Student: Which surface does this antibody Fv cover? Its target is the ABM domain of the 42.8 kDa protein in the whiE locus of Streptomyces coelicolor.

Target: VRVVLMLDVHDGMQQEFLDAYERIRDRVAAVPGHVSDQLCQSLENPTQWLLTSEWESAAPFLAWVNSDEHLDTVEPLATCVRDTHSLRYSVL

Starting design: VH: QVQLVQSGAEVKKPGSSVKVSCKASGYTFLGWNIHWVRQAPGQGLEWMGEIKVFSDPTDYNQRFKGRVTITADESTSTAYMELSSLRSEDTAVYYCARLPTINRGDSDIWGQGTLVTVSS VL: DIVMTQTPLSLSVTPGQPASISCRSSQSVTDSKGNSDLHWYLQKPGQSPQLLIYEGSKRASGVPDRFSGSGSGTDFTLKISRVEAEDVGVYYCMQRRQAPFTFGQGTKLEIK

Tutor: It covers a helical stretch from F61 to T79, including acidic D68, D72 and E75, and neighbouring strands carrying L5 and R82 to R88. Numbering is sequential along each chain. All structures and outcomes here are a model's predictions, plausible but unconfirmed by measurement. Each mutant is compared with the parent, the best design so far.

Student: How does S to W at VH position 55, with I to P at VH position 102, stack up against the parent?

Tutor: Behind it on predicted binding. VH S55 grazes target V65, H70, S86 and R88, while VH I102 makes a backbone hydrogen bond to target D68. The mutant has no reliable pose, so crowding by tryptophan and backbone strain from proline are only possibilities.

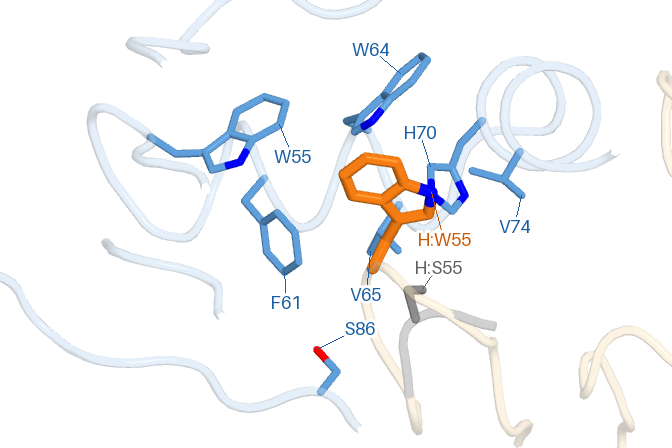
S to W at VH position 55, overlaid on the parent's pose near target V65, H70 and S86, with the old side chain gray, the new orange and target residues blue. Throughout, dashed lines are the polar contacts of just the one model drawn; the text counts only contacts that most of the models share.

Student: Rate S to H at VH position 55 plus T to N at VH position 101: helps, hurts or neutral?

Tutor: Hurts, by prediction. Histidine enlarges the small serine, and asparagine replaces a threonine resting against target D68. The new contacts are uncertain, and either mutation could be responsible.

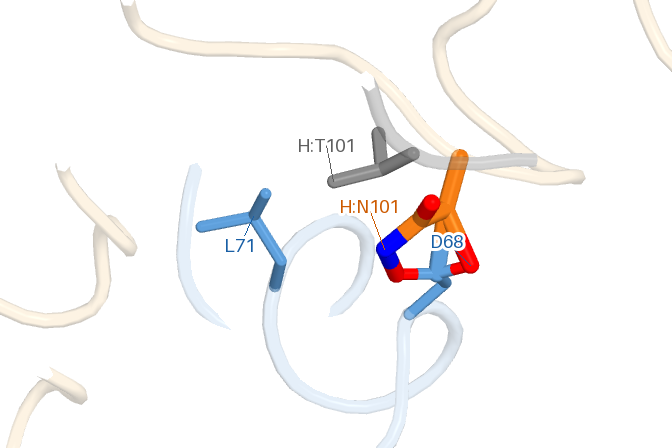
T to N at VH position 101, beside target D68 and L71.

Student: Does N to M at VH position 33, with F to K at VH position 54, make a stronger binder?

Tutor: No, it is predicted to be weaker. VH N33 only brushes target L71, but VH F54 nestles among target L5, V74, L77, A78 and T84. The mutant cannot be placed confidently, though a charge probably suits that largely hydrophobic patch poorly.

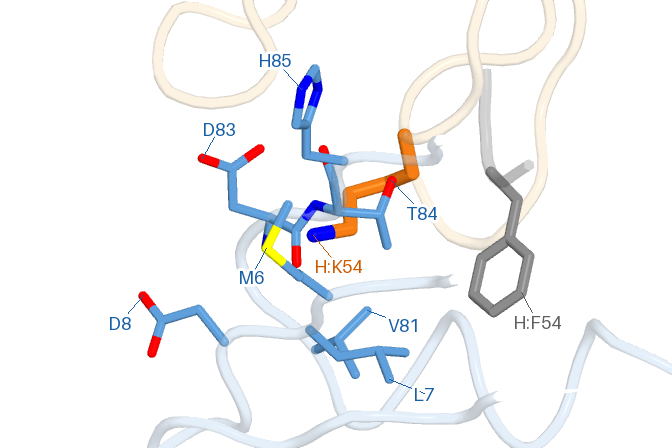
F to K at VH position 54, overlaid on the parent's pose near target L7, V81 and T84.

Student: What would you expect from S to F at VH position 55 and T to K at VH position 101?

Tutor: Probably weaker binding, with no dependable pose. A ring again replaces the serine. Lysine might seem a good partner for target D68, which the threonine touches, but this pairing shows no benefit.

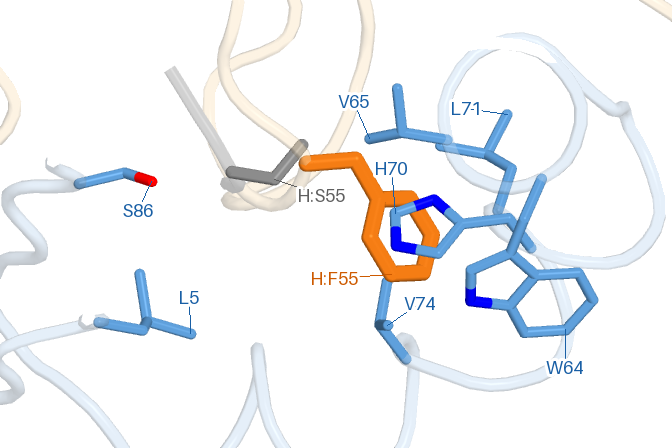
S to F at VH position 55, overlaid on the parent's pose near target V65, H70 and V74.

Student: Say we engineer F to H at VH position 54 and D to Q at VH position 56. Gain, loss or no real change?

Tutor: A predicted loss. Histidine is smaller and more polar than the phenyl ring, and glutamine may disturb the hydrogen bond from VH D56 to the backbone of target S86. Without a settled pose, both remain inferences.

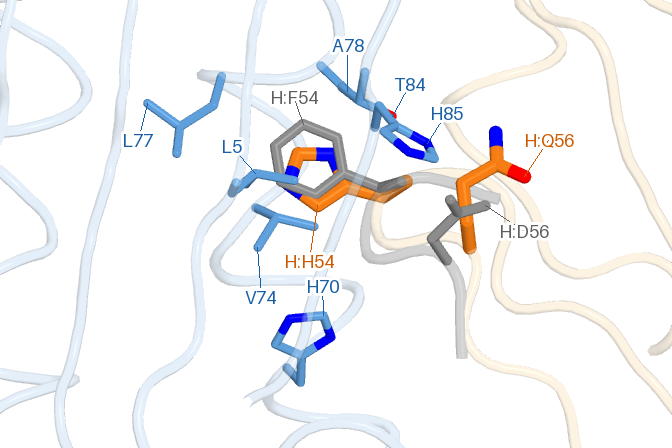
F to H at VH position 54 and D to Q at VH position 56, overlaid on the parent's pose near target V74, T84 and H85.

Student: Say whether S to F at VH position 55, with V to L at VL position 29, raises binding.

Tutor: It doesn't; predicted binding falls. VL V29 has no steady target contact, and the mutant's placement is unclear. Every mutant with a ring at VH position 55 so far fares worse, suggesting limited room, although each carries a second mutation.

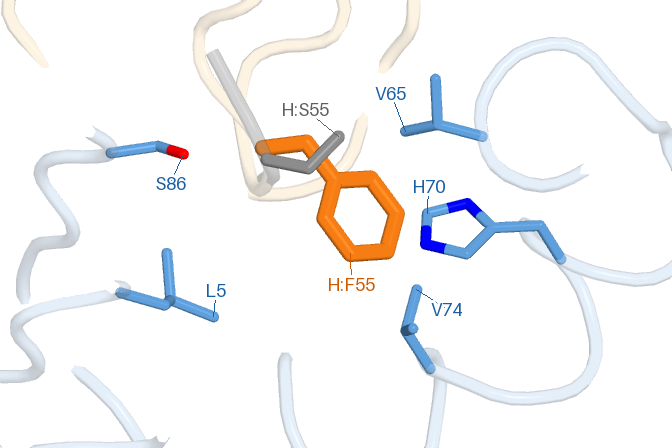
S to F at VH position 55, overlaid on the parent's pose near target L5, H70 and S86.

Student: How does L to F at VH position 30, with F to M at VH position 54, compare with the parent?

Tutor: It is predicted to trail. VH L30 leans on target V81, where phenylalanine adds bulk, while flexible methionine may fill the hydrophobic patch less well than a ring. No trustworthy pose emerges to distinguish these explanations.

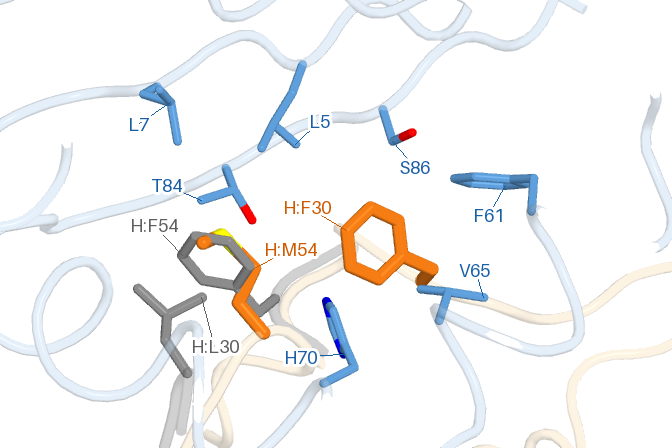
L to F at VH position 30 and F to M at VH position 54, with target L5, L7 and T84.

Student: Rate P to I at VH position 57 together with D to Y at VL position 37.

Tutor: It helps greatly in the model. VH P57 scarcely reaches target V65, whereas isoleucine packs against target F61, V65 and R88. VL D37 holds a negative charge near target D68, whereas neutral tyrosine merely skims it. Better packing and relief of repulsion may both contribute. This mutant becomes the parent.

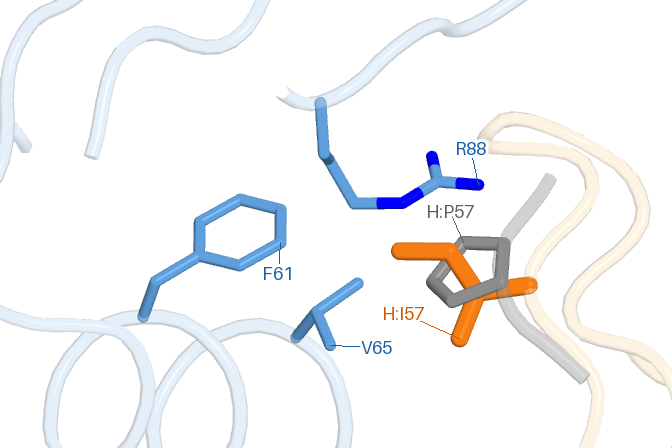
P to I at VH position 57, beside target F61, V65 and R88.

Student: Is the mutant with W to Y at VH position 32 and I to P at VH position 102 stronger?

Tutor: No, it is modelled as far weaker. Tyrosine, like tryptophan, grazes target L71, and also brushes E75. VH P102 still touches target D68 but loses the backbone hydrogen bond. That is a plausible cause, since proline has no amide hydrogen to donate.

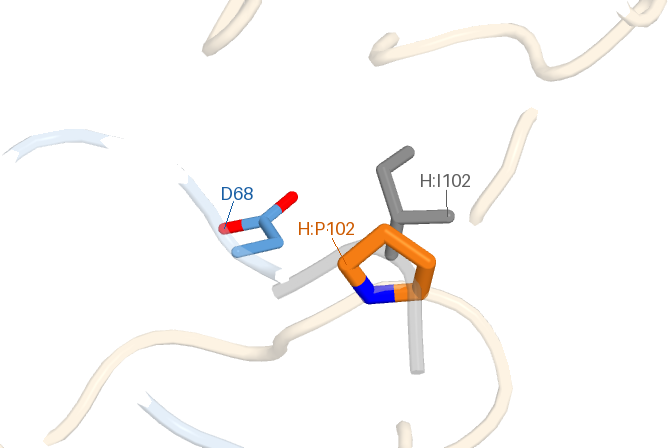
I to P at VH position 102, beside target D68.

Student: What would you expect from L to T at VH position 30 and R to H at VL position 96?

Tutor: Weaker predicted binding, in a different pose. VH position 30 leaves target V81 for a backbone hydrogen bond to S86 and contact with R88. VL position 96 trades its salt bridge with target D68 for a backbone hydrogen bond to target R82. Shorter, mostly neutral histidine may fail to anchor the original arrangement.

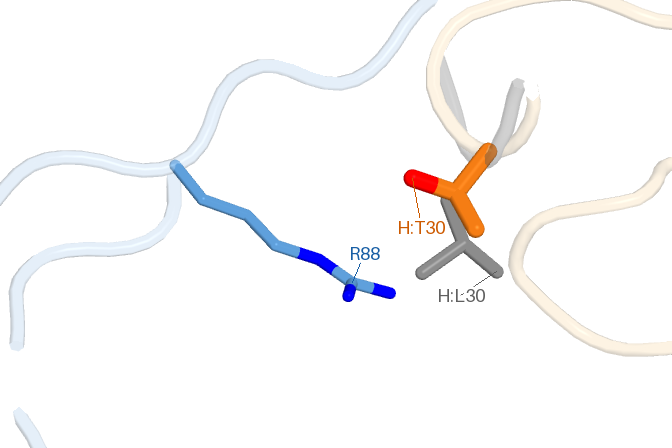
L to T at VH position 30 near target R88, with the parent overlaid on the mutant's pose.

Student: Say we introduce L to K at VH position 30 and F to R at VH position 54. Gain, loss or no change?

Tutor: A large computed loss, without a convincing pose. Charges replace the hydrophobic side chains that cover target V81 and the patch around V74, and burying them is probably costly.

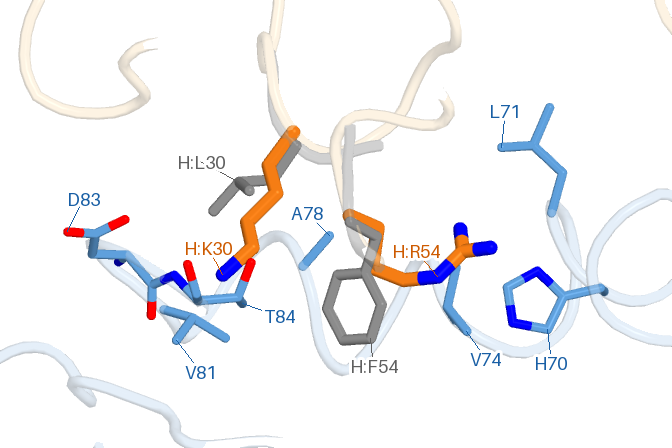
L to K at VH position 30 and F to R at VH position 54, overlaid on the parent's pose near target V74, V81 and T84.

Student: Say whether W to Y at VH position 32, with S to N at VH position 107, raises binding.

Tutor: It doesn't; predicted binding is about flat, so the parent stays. Tyrosine lightly touches target L71 and E75, and neither residue at VH position 107 holds a steady contact. VH K52 gains packing against target V65, to no evident benefit.

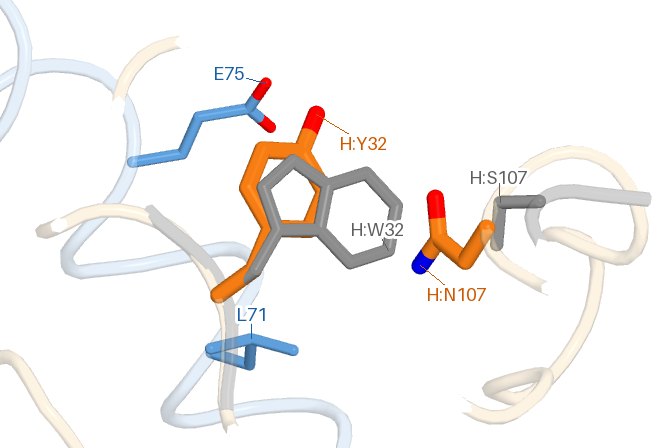
W to Y at VH position 32 and S to N at VH position 107, with target L71 and E75.

Student: How does W to Y at VH position 32 stack up when paired with F to I at VH position 54?

Tutor: Behind the parent, the model says. Isoleucine keeps the backbone hydrogen bond to target T84 and contacts with V74 and T84, but loses L5, L77 and A78. Tyrosine makes the same light contacts as in the preceding mutant, so lost packing is the likelier cause.

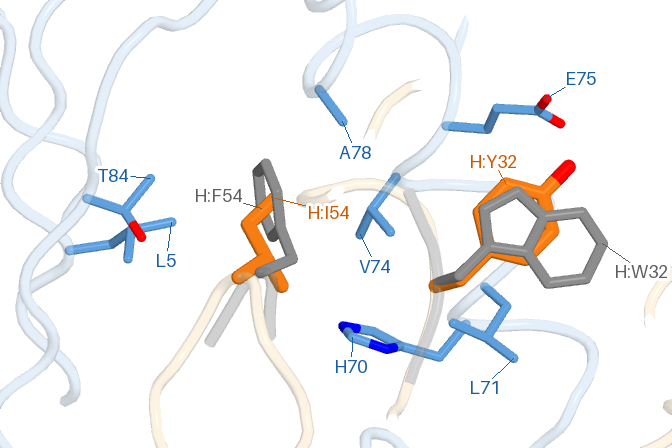
W to Y at VH position 32 and F to I at VH position 54, with target L71, V74 and T84.

Student: Rate R to F at VH position 104 plus Y to R at VL position 37.

Tutor: It hurts predicted binding badly. VH R104 forms salt bridges with target D72 and E75 and hydrogen-bonds to the backbone of L71, whereas phenylalanine only grazes D72. VL R37 gains a salt bridge to target D68, apparently too little to compensate.

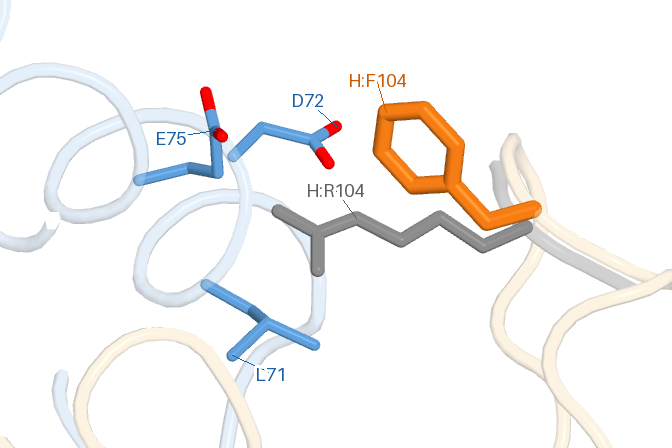
R to F at VH position 104, beside target L71, D72 and E75.

Student: Does V to L at VH position 53, with I to L at VH position 57, make a stronger binder?

Tutor: Yes, far stronger by prediction, and both mutations are kept. VH position 53 goes from brushing target T84 to making a backbone hydrogen bond with it, while VH L57 retains target F61, V65 and R88. VH L30, N33 and F54 gain contacts with target R82, L71 and L7, respectively. Together the leucines may let the loops seat more closely.

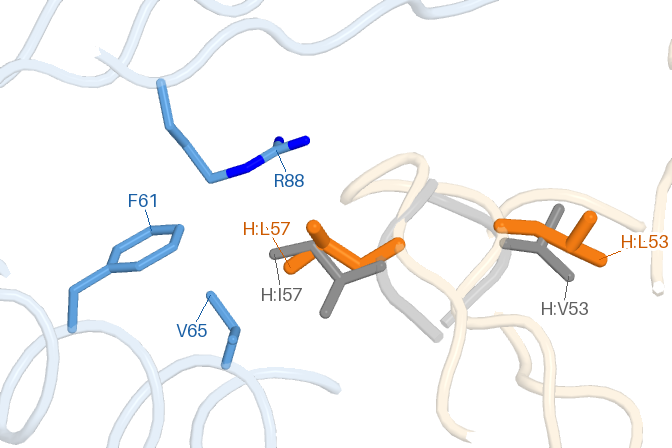
V to L at VH position 53 and I to L at VH position 57, with target F61, V65 and R88.

Student: Which design is best overall?

Tutor: That one, with a confidently modelled interface and a predicted ranking far above the start. It carries VH L53, VH L57 and VL Y37.

Final design: VH: QVQLVQSGAEVKKPGSSVKVSCKASGYTFLGWNIHWVRQAPGQGLEWMGEIKLFSDLTDYNQRFKGRVTITADESTSTAYMELSSLRSEDTAVYYCARLPTINRGDSDIWGQGTLVTVSS VL: DIVMTQTPLSLSVTPGQPASISCRSSQSVTDSKGNSYLHWYLQKPGQSPQLLIYEGSKRASGVPDRFSGSGSGTDFTLKISRVEAEDVGVYYCMQRRQAPFTFGQGTKLEIK

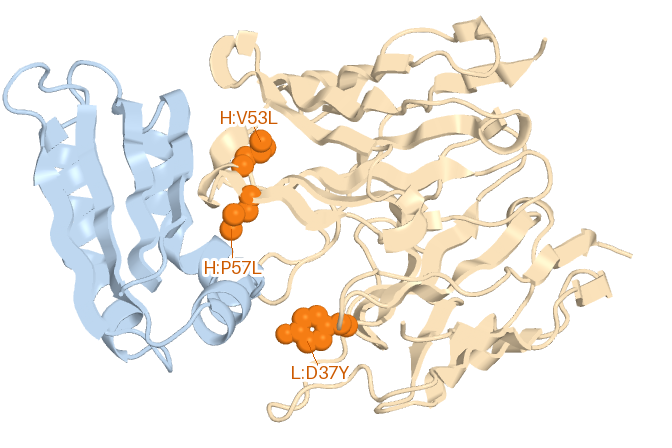
The final complex, with the target pale blue, the binder pale orange and side chains differing from the start as orange spheres.

Student: What does this target want from a binder?

Tutor: The predictions favor hydrophobic packing beside positive charges that meet the acidic helix. For packing, they favor phenylalanine at VH position 54 and leucines at VH positions 30, 53 and 57. For charge, they favor VH R104 facing target D72 and E75, VL R96 facing target D68, and a neutral residue at VL position 37. Hydrogen bonds from VH D56 and the VH I102 backbone complete the pattern.

They disfavor charged or smaller residues at VH position 54, rings at VH position 55, proline at VH position 102 and removal of either arginine. Because the mutations come in pairs, each single-position preference remains an inference.